Biochemist: Which surface of the target, a TlpA family protein disulfide reductase from Gammaproteobacteria, does this 81-residue minibinder cover?

Target: MLLAGLLTVAAVAHADTQVLPTSNAELAPLATFEMPAFKGESKHLEDYRGDIVLVDFWASWCSPCRSSFPWMNNMTNKYRDDGFKIVAINLDQDRANALDFLQSLPPEFDVLFNPDGQMPEAFEVIGMPTSFLLDRQGRVRATHIGFHSDQTAAYEQQIQQLIHEDL

Starting binder: MAESLLPEDVREKIAELRRFYLLWKFSSDEEERRRGKREFYRNALEIFKLAMKYFPDGSLVLRRKRRGGRNDPTFELEALR

This is the structural model for those sequences.
Amino acid sequence: MLLAGLLTVAAVAHADTQVLPTSNAELAPLATFEMPAFKGESKHLEDYRGDIVLVDFWASWCSPCRSSFPWMNNMTNKYRDDGFKIVAINLDQDRANALDFLQSLPPEFDVLFNPDGQMPEAFEVIGMPTSFLLDRQGRVRATHIGFHSDQTAAYEQQIQQLIHEDL
Amino acid sequence: MAESLLPEDVREKIAELRRFYLLWKFSSDEEERRRGKREFYRNALEIFKLAMKYFPDGSLVLRRKRRGGRNDPTFELEALR
């Protein structure tokens, strides 16, 4: 006698605690141009291949972008030894405005500058903050539209899932 | 929100966004489609920047409006919440 278990799928899951499986995930757009860095040498997004990467889009004139920086610092400090990086892509036309923002909210993570907008075009960004969680092979495993403090636990669980995925 | 209630500069930018969307999606020329995509996203971010001036909580996004024809779409800002 087979016991048929009733599998109840909760209609209201937490704000997605799961990442897309690799079979459903696409590679992030290749951005092969070099971007100046806030600290250190210029970089390409490809330079982060092998790490788990949160790619974040922001600008100094984006008031809600300020809300995500403390959380991103906390995540960077918590997971840096696990191969997790944050790459925050700045879209300001006026570099001085970006630097003023960074002075008021010092990042623990990498900041790259992209004033010409090729990165938001490639990632199809129309609002900010917007971020993309990449696995170590550069697949987009999650997308975060806006910054919602009631969803940060779910976002952290996604990061943890990817950290442990290759162990 | 009704389009007549949006500031004129926002309405003008939405109209420009529509033209670039049509170029991106429907031009027979590949280079024109690529330029249309680039200009669409550049203009979308300019609209978002303008929206932050009027609605600084960042709660508005572009939404494609449905009109009679599929080849003549319009866009408006819509509250996310």

Structural biologist: The binder's second helix lies across a mostly hydrophobic patch formed by the target's W61, P64, P120 and V125 through M128, with acidic E121 and E124 at one edge. All structures and binding effects here are computational predictions, with no experimental measurements behind them.

Biochemist: What does L62I do in the binder's second strand?

Structural biologist: Predicted binding is about the same. Leucine and its isomer both just graze the target's I126, so the starting design remains our reference, the best so far.

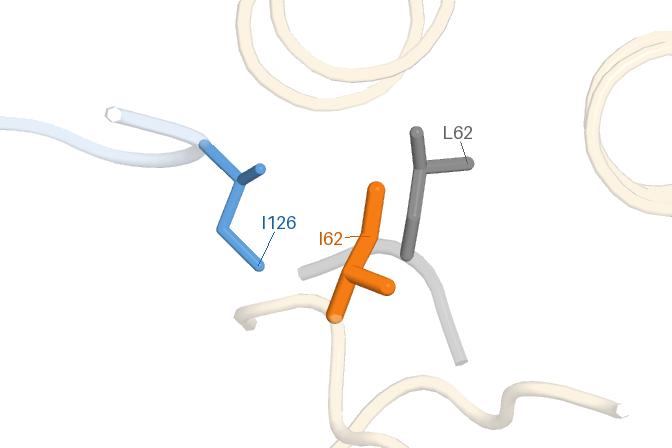
L62I near target I126, with the old side chain gray, the new one orange and target residues blue. Here and below, any dashes link polar atoms that lie close in one sampled model; only those that persist from model to model count as bonds in the text.

Biochemist: And K37E, in the second helix?

Structural biologist: The modelled interaction gets much stronger, making this the reference. Charge doesn't explain it: lysine only brushed the target's E121 and E124, and glutamate puts like charge beside them. Repacking may contribute. Binder Y41, A44 and L45 leave target I126, F48 picks it up, and L45 gains target L91 and M128.

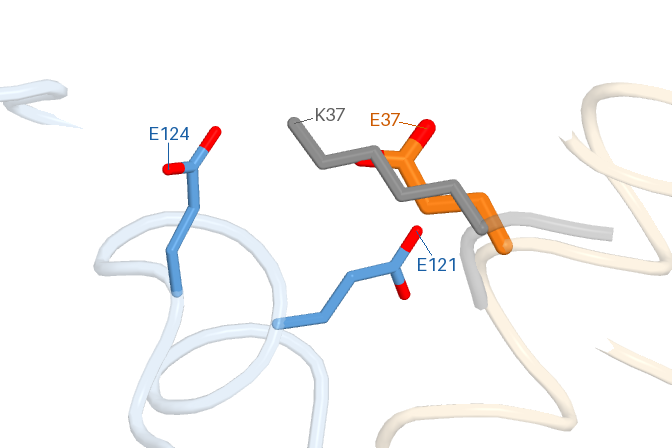
K37E beside target E121 and E124.

Biochemist: What about Y41V, one turn along?

Structural biologist: That design is predicted to bind far worse, with no reliable placement. Tyrosine lies against the target's E121, E124 and V125, a span valine is probably too short to cover.

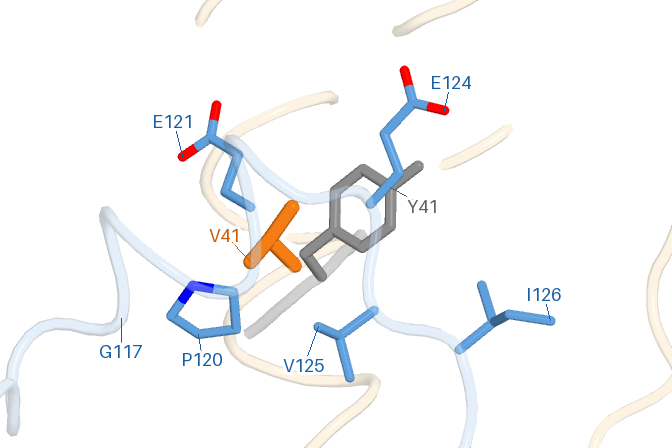
Y41V laid onto the earlier pose, near target E121, E124 and V125.

Biochemist: How does F48Y fare?

Structural biologist: It is predicted to be very damaging, leaving the binding mode uncertain. Phenylalanine nestles among the target's W61, I126, G127 and M128, where an added hydroxyl may be costly to bury.

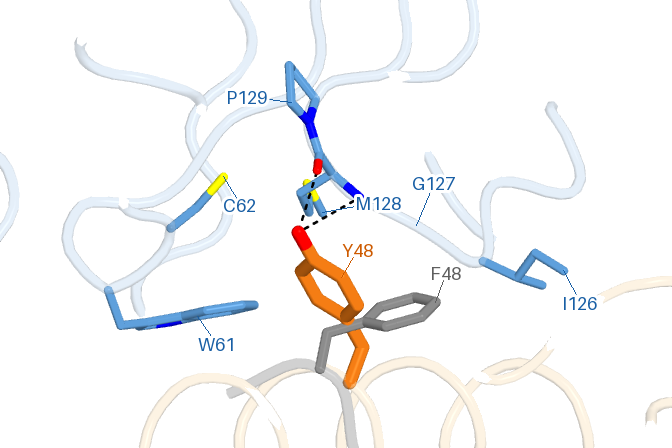
F48Y among target W61, I126, G127 and M128.

Biochemist: What happens with E37R?

Structural biologist: Predicted binding is weaker, although arginine replaces like charges with salt bridges to the target's E121 and E124 and hydrogen bonds to E121's backbone. The binder shifts and the repacking seen with K37E reverses, which may outweigh those attractions.

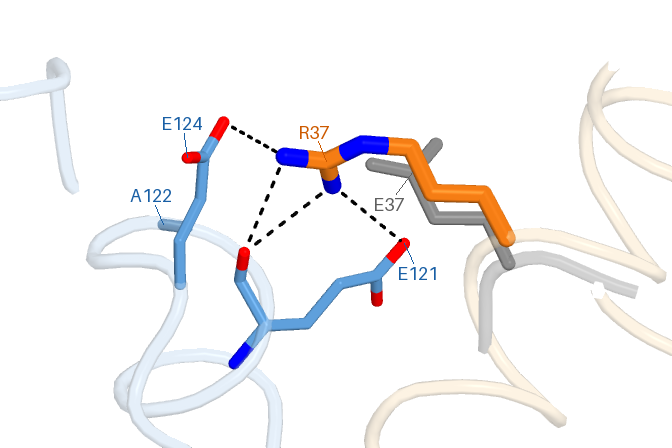
E37R beside target E121 and E124.

Biochemist: And R81Y, at the binder's C-terminus?

Structural biologist: It is predicted to be advantageous and joins E37 in the reference. Arginine's backbone hydrogen bond with target H148 gives way to light tyrosine contacts with V9, V12 and H148. The pose moves and binder V61 and L80 lose some packing, so the contacts don't readily explain the gain.

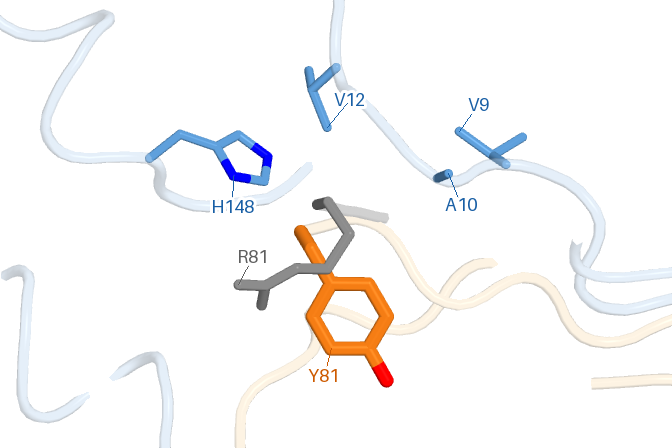
R81Y near target V9, V12 and H148, with the old binder laid onto the new pose.

Biochemist: What does F48Y do in this background?

Structural biologist: The modelled interaction gets weaker, though less drastically than before. Tyrosine keeps phenylalanine's neighbours and hydrogen bonds to the target backbone at I126 and G127, while binder Y41 loses target V125. Those bonds apparently don't repay the cost of accommodating the hydroxyl.

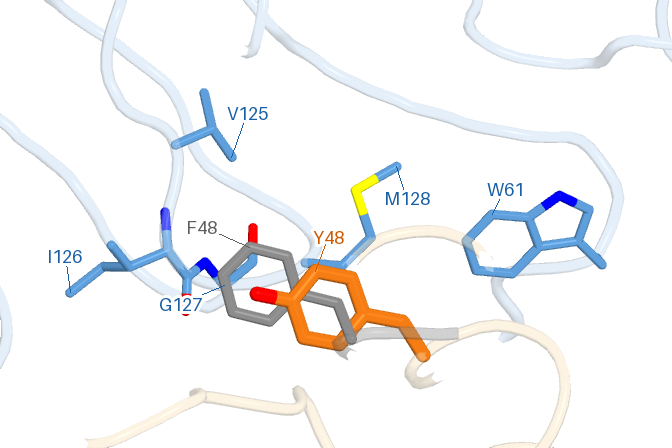
F48Y with target W61 and V125 through M128.

Biochemist: What about P56Y, in the loop after that helix?

Structural biologist: Predicted binding is much weaker, and no convincing complex emerges. Proline scarcely reaches the target's S63, so I suspect its role is shaping the loop.

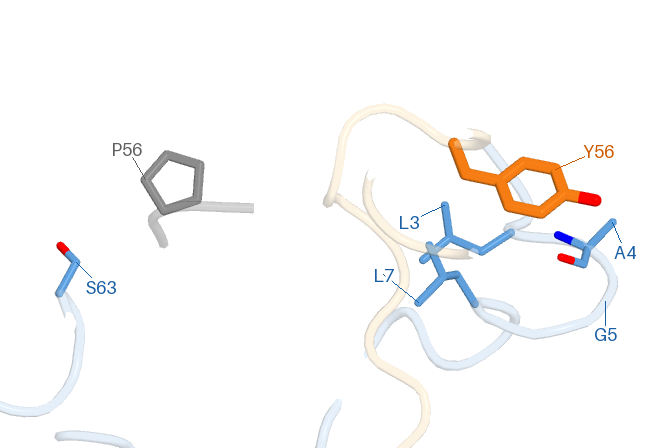
P56Y laid onto the earlier pose, near target L7 and S63.

Biochemist: And K49P, within the helix?

Structural biologist: This design is predicted to bind worse. Proline still meets the target's W61, as lysine did, but the pose shifts and binder R38, Y41 and L45 lose contacts. Lacking a backbone NH, proline probably distorts the helix.

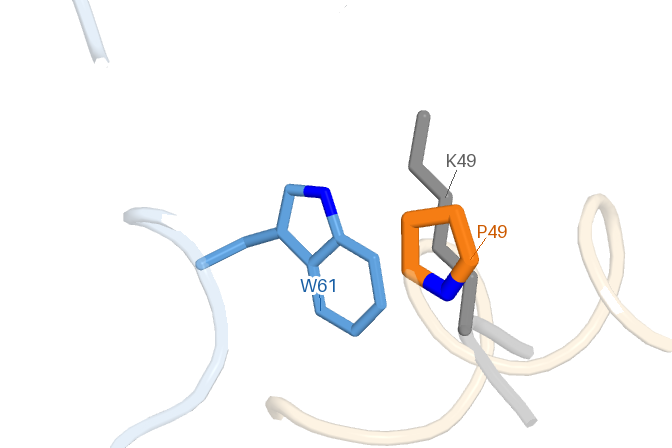
K49P against target W61.

Biochemist: How does F48N compare with the reference?

Structural biologist: The swap is predicted to be severely damaging, with no dependable pose. Small, polar asparagine presumably cannot replace the ring between the target's W61 and M128. Like tyrosine, it brings polarity into a hydrophobic site.

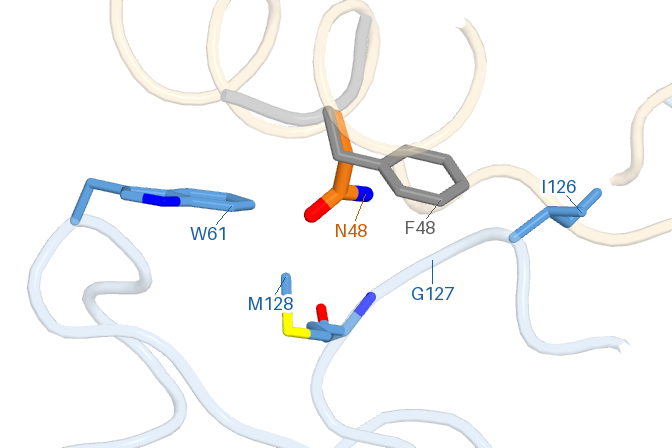
F48N among target W61, I126, G127 and M128.

Biochemist: What comes of E76L/L77F/E78L in the third strand?

Structural biologist: The modelled interaction gets far weaker, and the binder's position becomes unclear. In the reference, E76 rests on the target's L6, while L77 and E78 skim L7. Extra hydrophobicity is no help in this combination, but no single swap can be blamed.

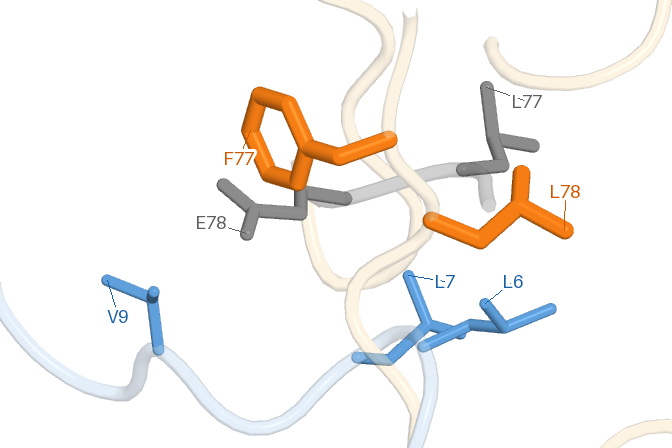
L77F and E78L laid onto the earlier pose, near target L6, L7 and V9.

Biochemist: And M52Y, late in the second helix?

Structural biologist: It is predicted to be tolerated, without displacing the reference. Tyrosine keeps methionine's contacts with the target's W61, C62 and P64, and trades packing against M128 for a hydrogen bond to its backbone, apparently an even exchange.

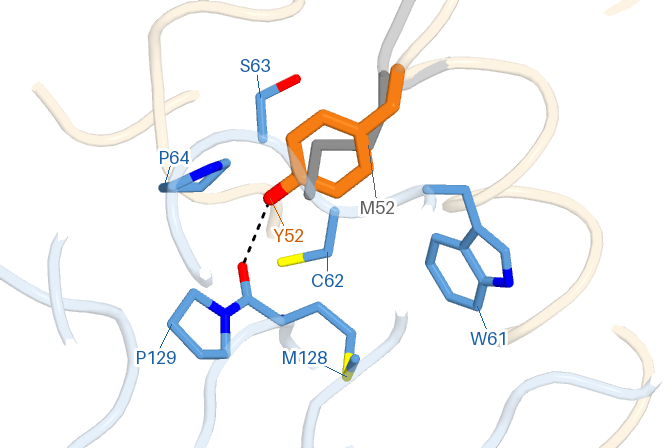
M52Y with target W61, C62, P64 and M128.

Biochemist: What does L77V do?

Structural biologist: Predicted binding is far weaker, with no trustworthy arrangement. Leucine's faint contacts with the target's L6 and L7 hardly account for that; the shorter valine might disturb the binder's own packing.

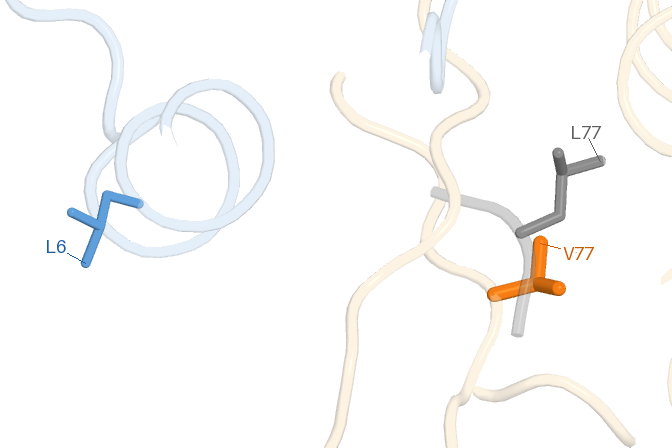
L77V near target L6.

Biochemist: What about L60F, in the second strand?

Structural biologist: The modelled interaction is essentially unchanged, so the reference stays. Either residue makes a backbone-to-backbone hydrogen bond with the target's M128. As the pose shifts, binder V61 and L80 regain packing while L45, M52 and S59 lose contacts, perhaps cancelling out.

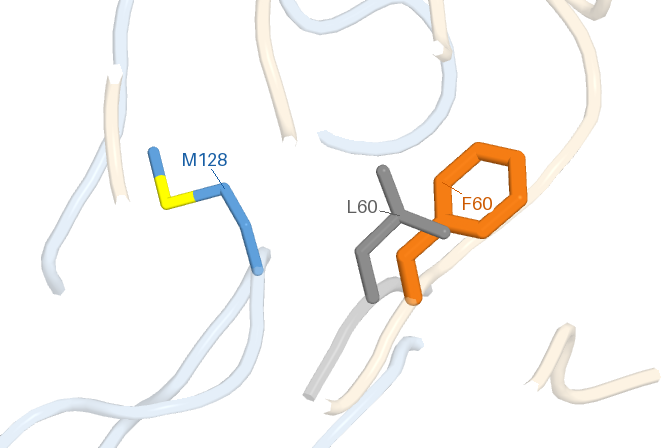
L60F beside target M128.

Biochemist: How does E76D/L80E/Y81F fare?

Structural biologist: The design is predicted to bind much worse. Aspartate loses glutamate's contact with target L6, E80 only grazes I145 and H148 where leucine leaned on H148, and F81 no longer reaches V9 or V12. The pose shifts and helix contacts thin too. The strand seems to loosen, though the swaps can't be separated.

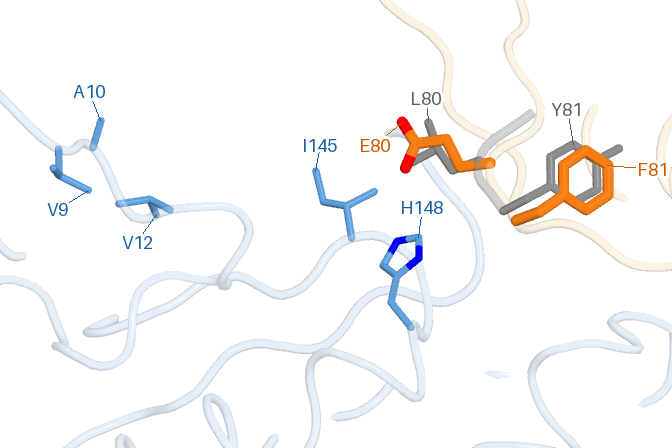
L80E and Y81F near target V9, V12, I145 and H148.

Biochemist: And F75L, in that same strand?

Structural biologist: It is predicted to be highly damaging, leaving no credible docking. Phenylalanine has no persistent target contact, so the interface offers no explanation; the ring may support the binder's fold.

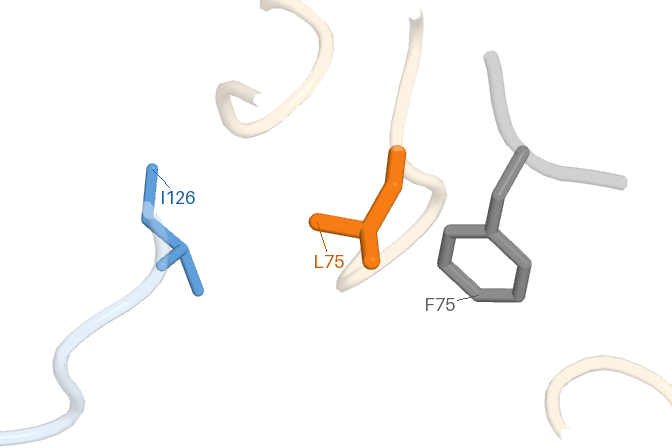
F75L laid onto the earlier pose, with target I126.

Biochemist: What happens with R34K/E37K/G58K?

Structural biologist: Predicted binding is stronger, and this becomes the reference. K34 brushes the target's E121, where arginine had no steady contact. K37 packs against E121 and E124, replacing like charge with a salt bridge to E124. K58 grazes P64, as glycine did. Elsewhere, binder A2 and S4 gain backbone bonds with target V9 and L7, and E3 meets T8. No swap can take sole credit, especially since replacing K37 was favorable earlier.

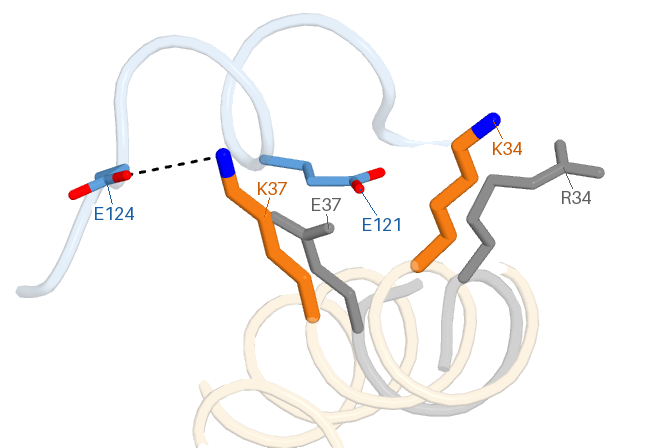
E37K and R34K beside target E121 and E124.

Biochemist: And K37R/L60E/A79S?

Structural biologist: The modelled interaction gets much weaker, with no well-defined pose. The swaps alter the residue bridging to target E124, the one pairing with M128, and an alanine that packs against L7 and bonds to the backbone of T8 and A10. Added polarity may unsettle the strands, but the cause isn't isolated.

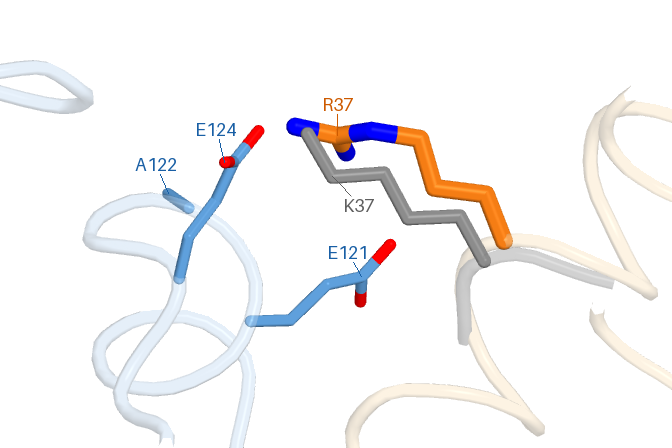
K37R laid onto the earlier pose, near target E121 and E124.

Biochemist: Which design is best overall?

Structural biologist: The one carrying R34K/G58K/R81Y, with position 37 back at lysine. It is predicted to bind far better than the start, with a confidently modelled interface.

Final binder: MAESLLPEDVREKIAELRRFYLLWKFSSDEEERKRGKREFYRNALEIFKLAMKYFPDKSLVLRRKRRGGRNDPTFELEALY

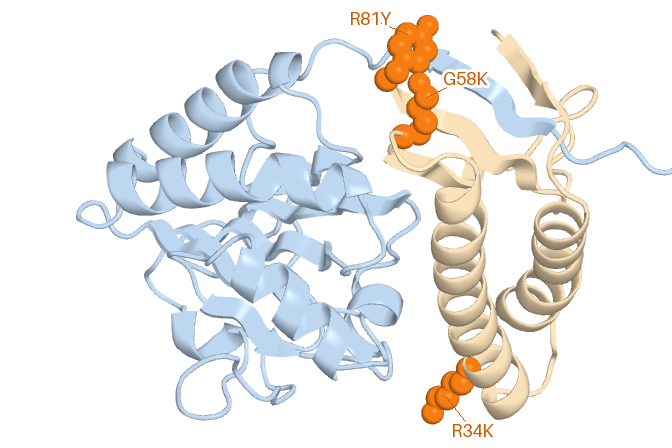
The final complex, with the target pale blue, the binder pale orange and side chains differing from the start as orange spheres.

Biochemist: So what does this target want from a binder?

Structural biologist: The predictions favor an intact helix presenting large side chains: phenylalanine at 48 against the target's W61 and I126 through M128, leucine at 45 against L91, P120 and M128, and tyrosine at 41 across E121, E124 and V125. Position 52 accepts methionine or tyrosine. At 37, facing the acidic edge, glutamate and lysine each appear in improved designs, so charge alone is a poor guide.

Backbone pairing extends the modelled interface: binder L60 and L62 bond with target M128 and I126, while the binder's first and third strands engage the target's L7 through A10. Tyrosine is preferred to arginine at 81, and 60 accepts leucine or phenylalanine.

The predictions argue against polar groups at 48, even ones that hydrogen bond, and against valine at 41, proline at 49, arginine at 37 and the combined third-strand swaps seen here. They also favor keeping binder P56, F75 and L77, which had little or no target contact when swapped yet proved sensitive to change.